Q: A methionine sits amid a greasy helical patch on this target, a bacterial tetratricopeptide repeat protein. The binder is a nanobody, numbered sequentially rather than by an antibody scheme.

The target is: MIKTDPENALFHYMLGLEYLKAEHSGKAVEPLRESIRIKPDYSAAYRELGKALEKEEQTSEAIEIYEKGIDVAEEQGDLQTAKEMRVFVKRLHKK

The starting binder is: QVQLQESGGGLVQPGGSLRLSCAASGSISSIILNGWYRQAPGKQRELVAAILISGSTGYADSVKGRFTISRDNAKNTVYLQMNSLKPEDTAVYYCTAYDRLADVLYWGQGTQVTVSS

Here is the predicted structure of the unmutated complex.
Amino acid sequence: MIKTDPENALFHYMLGLEYLKAEHSGKAVEPLRESIRIKPDYSAAYRELGKALEKEEQTSEAIEIYEKGIDVAEEQGDLQTAKEMRVFVKRLHKK
Amino acid sequence: QVQLQESGGGLVQPGGSLRLSCAASGSISSIILNGWYRQAPGKQRELVAAILISGSTGYADSVKGRFTISRDNAKNTVYLQMNSLKPEDTAVYYCTAYDRLADVLYWGQGTQVTVSS
Repeated sequence: MIKTDPENALFHYMLGLEYLKAEHSGKAVEPLRESIRIKPDYSAAYRELGKALEKEEQTSEAIEIYEKGIDVAEEQGDLQTAKEMRVFVKRLHKK
Repeated sequence: QVQLQESGGGLVQPGGSLRLSCAASGSISSIILNGWYRQAPGKQRELVAAILISGSTGYADSVKGRFTISRDNAKNTVYLQMNSLKPEDTAVYYCTAYDRLADVLYWGQGTQVTVSS
């Protein structure tokens, strides 16, 4: 596995996504953070990390990650992902 | 303990299509992710497409909308359909399989794809 390969971010993202689909949200957190560390402009990884943190009941951190993800997604032109995360943040503030 | 054999590479004109195949054999029960990497001369290898055991797929931005990864579990074969090929897609393409239990990424020998007028 290549430690500093930019495309390694996709590999870690896919592992995190597999953990989320398997209902192992706690195990998804580290791969998704690693994906973001490797590729800070990876919009989808912020969305999925926020979901993992929500399921782990780390609501404050989930909001923080979603807000960073919104900025990233807008800068990348990924308006759909930004819209999704804005909805998630609004929901979490009503709790 | 996992053997991967690629096929389907070749020379194609810009705008053309190719389909790569990767047949897997050996101890494949712990494989949870298959992928296609490529490496152009003088460049680092990059993961361009991946498919999870669950069926979910992921792509590098450079190939989204043009490449499709799929898997035929009955044949233990992974495919990469490459459409709208560009000269920038010229590379050796490697199929891979990630064994979660062994924490090992297995690699095939590679197949050359050349996109040129």

How do they meet?

A: All structures and outcomes here are computed predictions, and real binding may differ. That methionine, target M14, is covered by binder L33, A50 and L52. Binder L47 rests on target L10 and F11, Y98 on F11 and L15, and R100 on Y19. Binder D61 forms a salt bridge with target K39.

Q: Each round is compared with the working design, the best so far. Is there any binding benefit from the swap R100L in CDR3?

A: None; it's a predicted liability. Arginine lies against target Y19, though near the like charge of target K27. Leucine removes that repulsion, yet the binder has no reliable placement. Arginine's long side chain may suit the aromatic ring better.

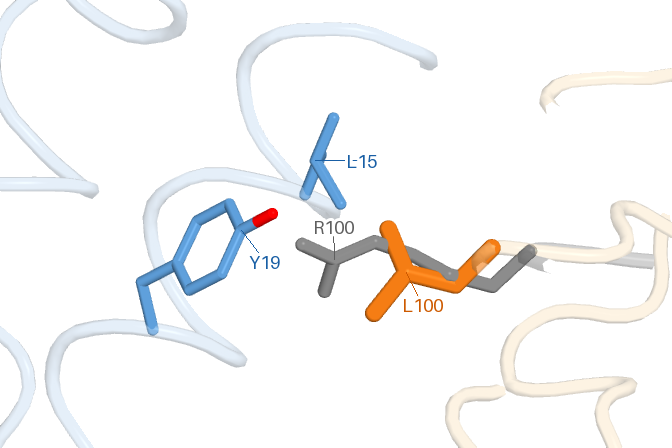
R100L is shown with target L15 and Y19; in close-ups, old side chains are gray, new ones orange and target residues blue. These views use one predicted model apiece and draw its polar contacts as dashes; the discussion ignores those that don't recur across predictions.

Q: After L33G, I53L and D103H, one swap in each CDR, how well does the binder bind?

A: Probably less well, by prediction, and its position becomes uncertain. L33 covers target M14, I53 grazes target E18, and D103 has no lasting partner. Losing the leucine side chain is a plausible cause, but the swaps aren't separated.

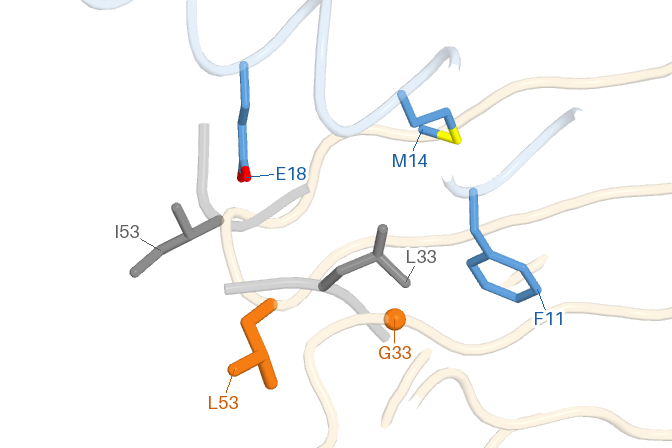
L33G and I53L are shown with target F11, M14 and E18.

Q: How does Y98S, in CDR3, fare against the target?

A: It's predicted to fare worse. Tyrosine spreads over target F11 and L15, while the serine variant settles into no clear arrangement. A small polar side chain probably leaves those hydrophobic residues uncovered.

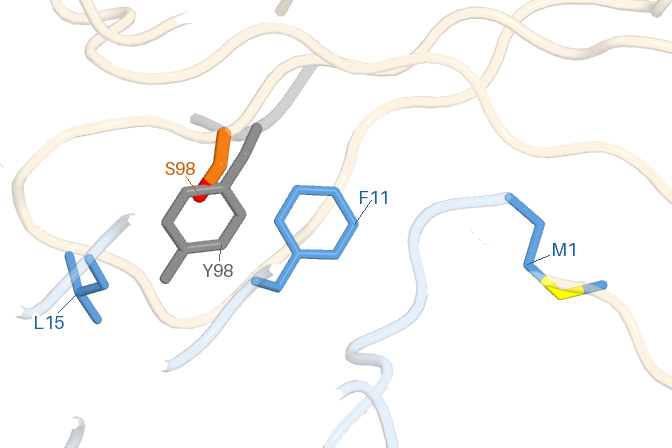
Y98S is shown with target M1, F11 and L15.

Q: Describe how the D103E variant binds.

A: In the model, about as well as the working design. Aspartate makes no consistent contact, and the longer glutamate only brushes target K3 and T4. The starting sequence stays.

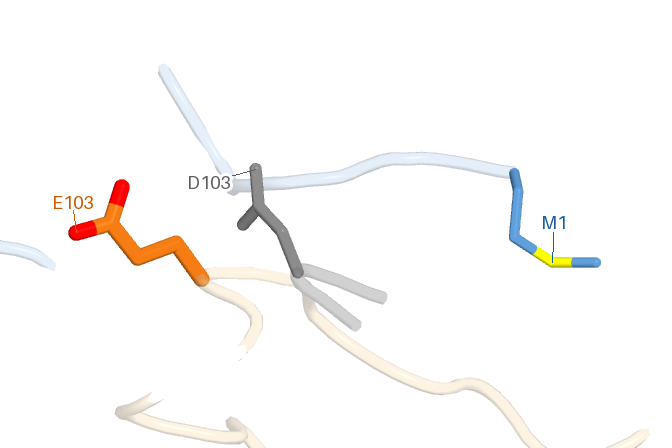
D103E is shown with target M1.

Q: I need a binder at least as good as the working design. Does I53H, in CDR2, clear that bar?

A: It roughly matches it in prediction, without replacing it. Both side chains merely skim target E18. Elsewhere, binder V104 meets target M1 and binder W107 meets target I2, to no evident advantage.

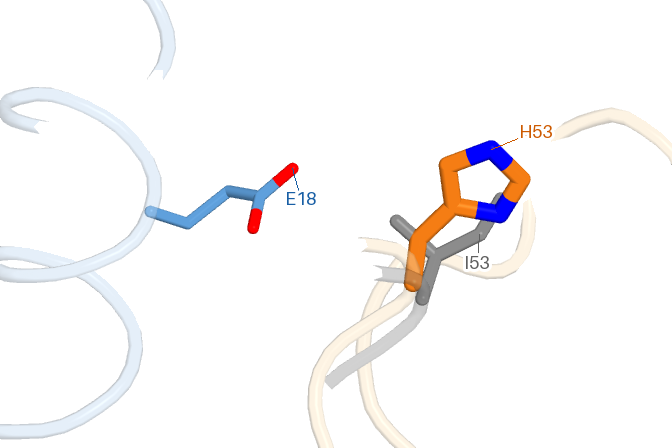
I53H is shown with target E18.

Q: Would L33Y, in CDR1, make a stronger or weaker candidate?

A: Weaker, the prediction suggests. Leucine sits against target M14, whereas tyrosine leaves the docking unresolved. Its rigid ring may be too bulky for that space.

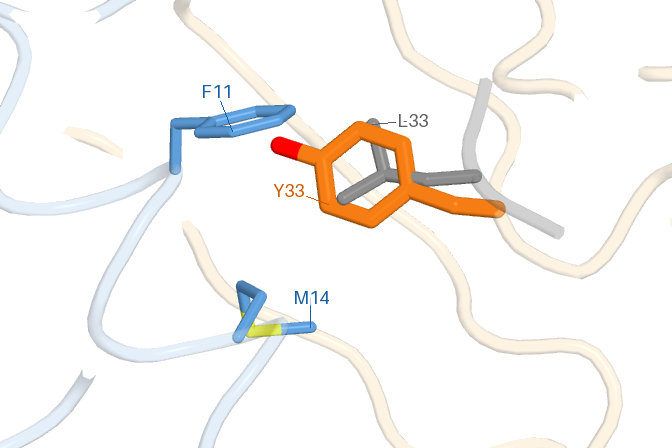
L33Y is shown with target F11 and M14.

Q: Any binding benefit from L52W, in CDR2?

A: No, a loss is expected. Leucine nestles against target M14 and E18, and with tryptophan no convincing complex emerges. The large ring probably can't fit so close to the helix.

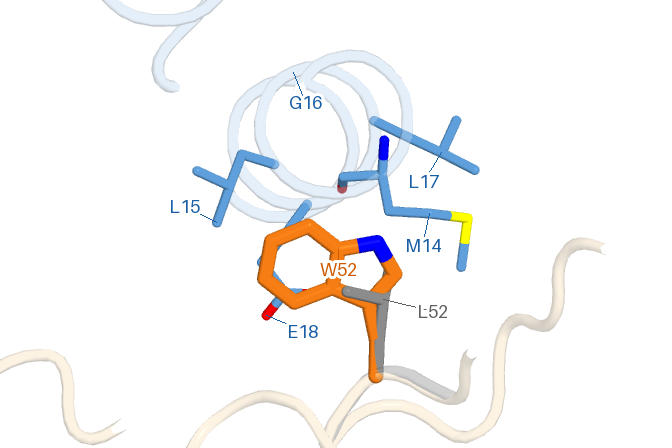
L52W, laid onto the earlier design's pose, is shown with target M14, L15, G16, L17 and E18.

Q: After G58K, also in CDR2, how well does it bind?

A: Probably less well, according to the model. Glycine lies lightly against target L10 and M14; the lysine variant has no dependable placement. A long, charged side chain may lack room beside this hydrophobic surface.

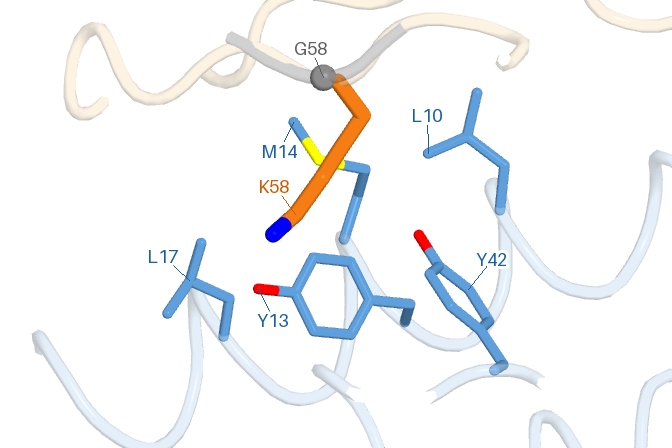
G58K, laid onto the earlier design's pose, is shown with target L10, Y13, M14, L17 and Y42.

Q: How do S54P, Y98R and R100Y fare together?

A: Worse, in prediction, with no clear binding arrangement. S54 only grazes target E18 and K21, but Y98 covers F11 and L15, and R100 covers Y19. Putting charge on the hydrophobic patch could hurt, though any of the swaps may contribute.

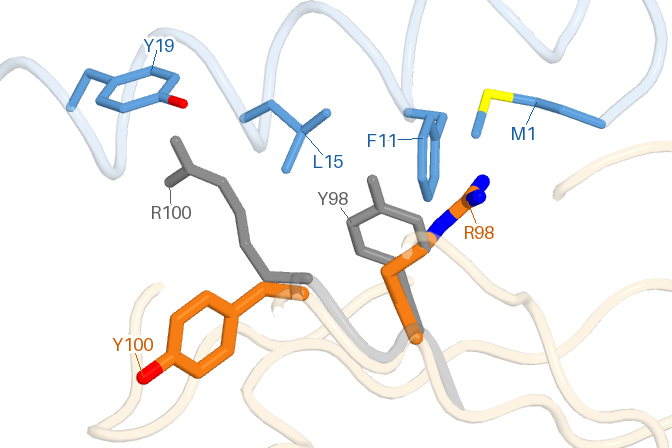
Y98R and R100Y, laid onto the earlier design's pose, are shown with target M1, F11, L15 and Y19.

Q: Describe how a variant with L52I, T57L and D103E binds.

A: Far more tightly, by prediction, so it becomes the working design. I52 keeps leucine's contacts with target M14 and E18 and adds L17. L57, like threonine, just brushes M14, and E103 has no steady partner. Binder I32 now reaches target Y19, L33 reaches L15, and the I53 backbone hydrogen-bonds to E18.

D103E alone changed little, which points toward the CDR2 pair. Isoleucine's branching may seat the loop better, but neither swap is isolated.

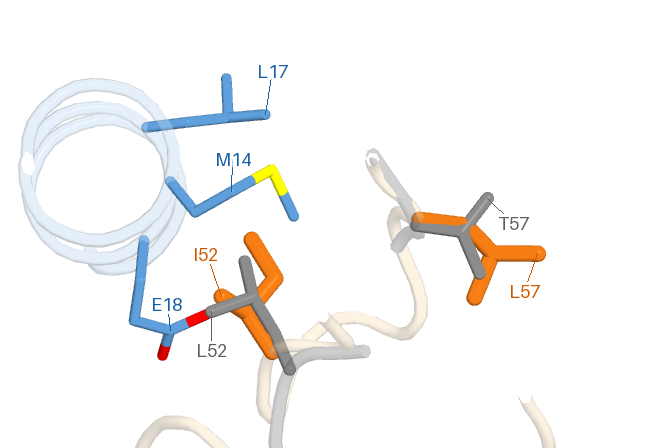
L52I and T57L are shown with target M14, L17 and E18.

Q: Does L33V clear the bar set by that design?

A: No, it's predicted to fall short. Leucine now spans target F11, M14 and L15, while valine keeps only L15. It is still hydrophobic, but apparently too short to bridge all three.

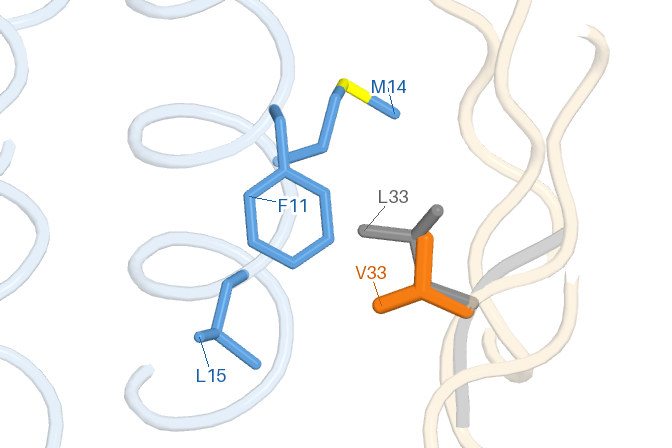
L33V is shown with target F11, M14 and L15.

Q: Would G58T make a stronger or weaker candidate?

A: Much weaker, the model suggests. Glycine's light contact with target L10 and M14 gives way to an uncertain complex. As lysine also hurts, this spot may have little room for a side chain, or need glycine's backbone flexibility.

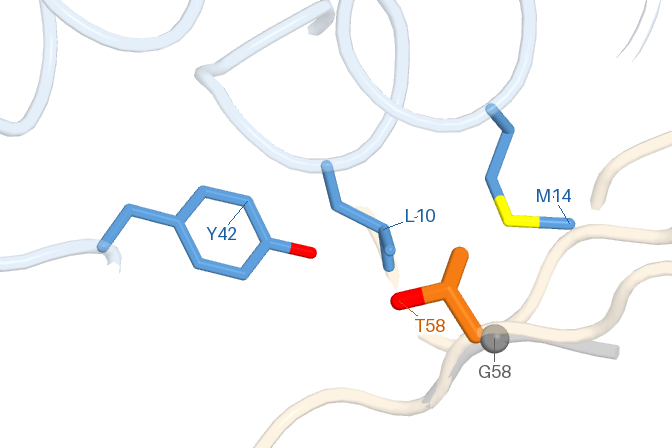
G58T, laid onto the earlier design's pose, is shown with target L10, M14 and Y42.

Q: Any binding benefit from I51V, in CDR2?

A: No predicted benefit, and no harm. Valine loses isoleucine's faint touch on target M14. Target E18 gains a hydrogen bond from binder S54 and loses one from the I53 backbone, perhaps an even trade. The working design stays.

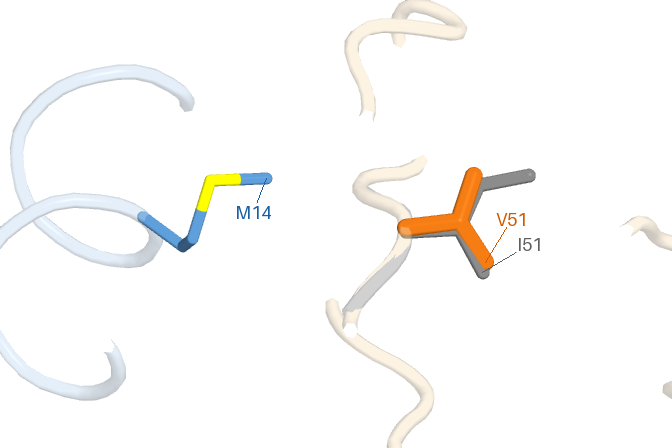
I51V is shown with target M14.

Q: After S54E, L57Y and Y98R, how well does it bind?

A: Far less well, by prediction, and without a settled position. S54 makes a backbone hydrogen bond to target E18 and rests on K21, L57 skims M14, and Y98 covers F11 and L15. Glutamate might repel E18, and arginine suits the greasy patch poorly, but the blame can't be divided.

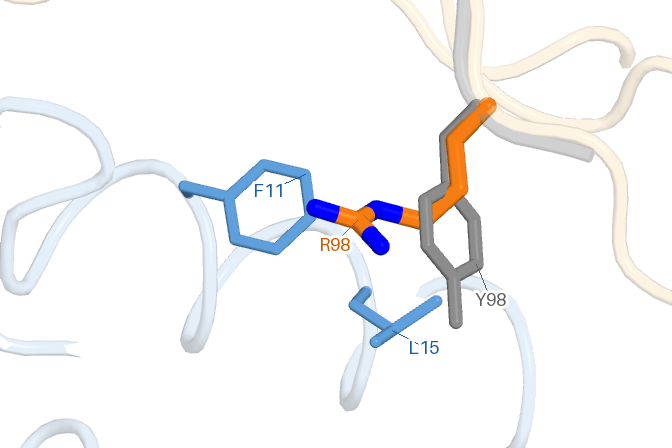
Y98R, laid onto the earlier design's pose, is shown with target F11 and L15.

Q: How does L33H fare?

A: It's expected to fare far worse. Leucine fits among target F11, M14 and L15, but histidine yields no trustworthy docking. A polar ring likely mismatches this hollow in both shape and chemistry.

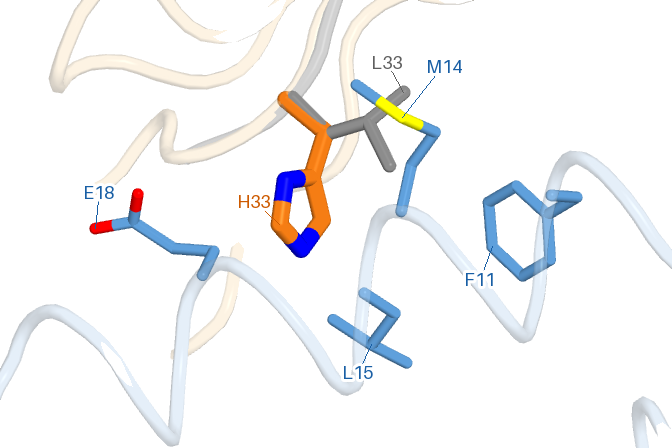
L33H, laid onto the earlier design's pose, is shown with target F11, M14, L15 and E18.

Q: Describe how the S56Y variant, changed in CDR2, binds.

A: Much as the working design does, in the model, so it isn't kept. Serine grazes target M14, L17 and K21, while tyrosine presses on L17 and K21. Again E18 gains a hydrogen bond from binder S54 and loses the one from I53. Extra contact here brings no evident gain.

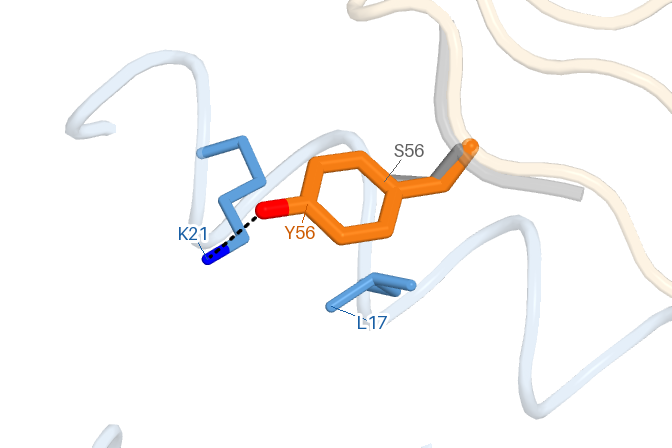
S56Y is shown with target L17 and K21.

Q: Do I32W, I53Q and L105W together clear the bar?

A: No, they're predicted to fall far short. I32 lies on target L15, E18 and Y19; W32 leaves Y19 and adds F11 and M14. Q53 loses isoleucine's packing and backbone hydrogen bond with E18. L105 only skims F11, whereas W105 covers it along with target K3, T4 and D5.

Meanwhile binder L33 loses L15, A50 loses M14, and I52 loses L17. The tryptophans may push the central contacts apart, though no swap is isolated.

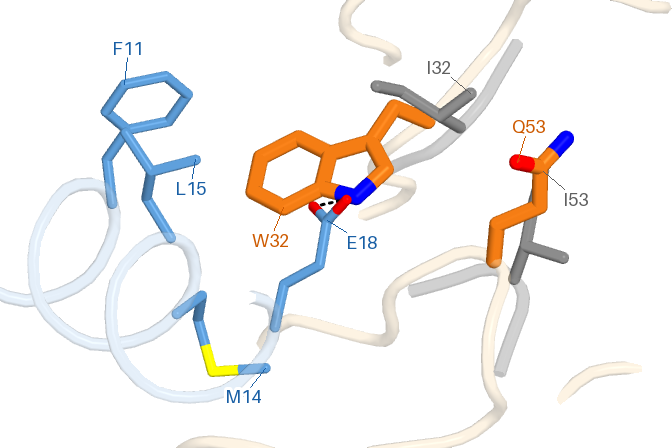
I32W and I53Q, with the old binder laid onto the new pose, are shown with target F11, M14, L15 and E18.

Q: Would I53A make a stronger or weaker candidate?

A: Stronger, the prediction suggests, and it becomes the working design. Alanine gives up isoleucine's packing and backbone hydrogen bond with target E18, barely brushing it, while binder S54 gains a hydrogen bond there. That same exchange accompanies I51V and S56Y without benefit, so the contacts don't fully explain the gain.

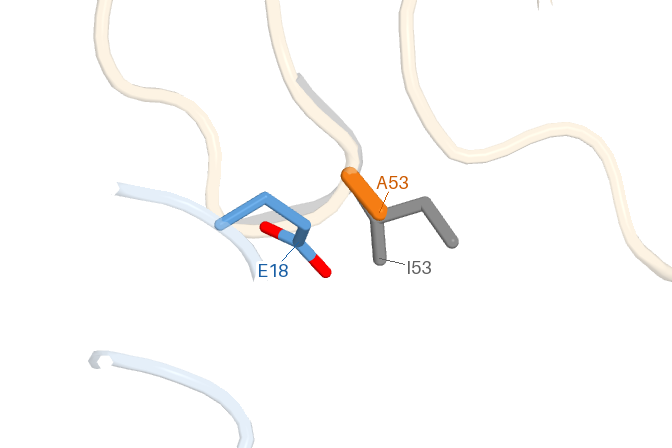
I53A is shown with target E18.

Q: Which design is best overall?

A: The one carrying L52I, I53A, T57L and D103E. It is predicted to bind far better than the start, with moderate confidence in its interface.

Its sequence is: QVQLQESGGGLVQPGGSLRLSCAASGSISSIILNGWYRQAPGKQRELVAAIIASGSLGYADSVKGRFTISRDNAKNTVYLQMNSLKPEDTAVYYCTAYDRLAEVLYWGQGTQVTVSS

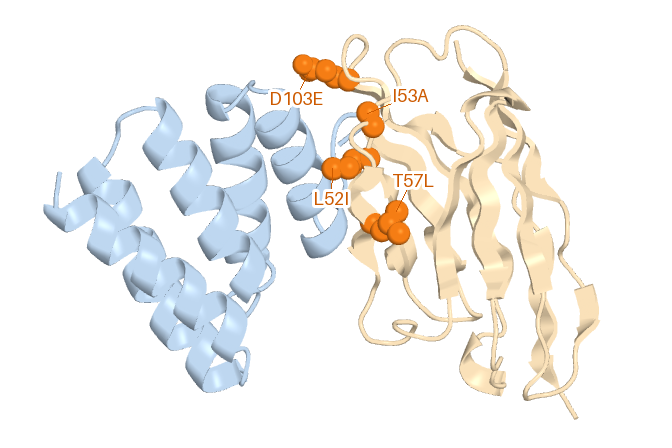
The whole final complex shows the target in pale blue, the binder in pale orange and side chains differing from the start as orange spheres.

Q: What does this target want from a binder?

A: The predictions favor closely fitted hydrophobic side chains over target F11, M14 and L15. Leucine suits binder position 33, where valine, tyrosine and histidine all do worse. Tyrosine suits 98, and the best design has isoleucine at 52, reaching target L17. Binder L47 and A50 complete that cover, though neither is varied.

Around the edge, the predictions favor arginine at 100 against target Y19, glycine at 58, and alanine at 53, with S54 hydrogen-bonding to target E18. Binder I32 also rests on E18 and Y19, Y37 hydrogen-bonds to target D5, and the L105 backbone pairs with target I2. Positions 51, 56 and 103 tolerate the swaps tried.

They disfavor rings at 33, tryptophan at 52, lysine or threonine at 58, leucine at 100, serine at 98, and added bulk that costs the central contacts.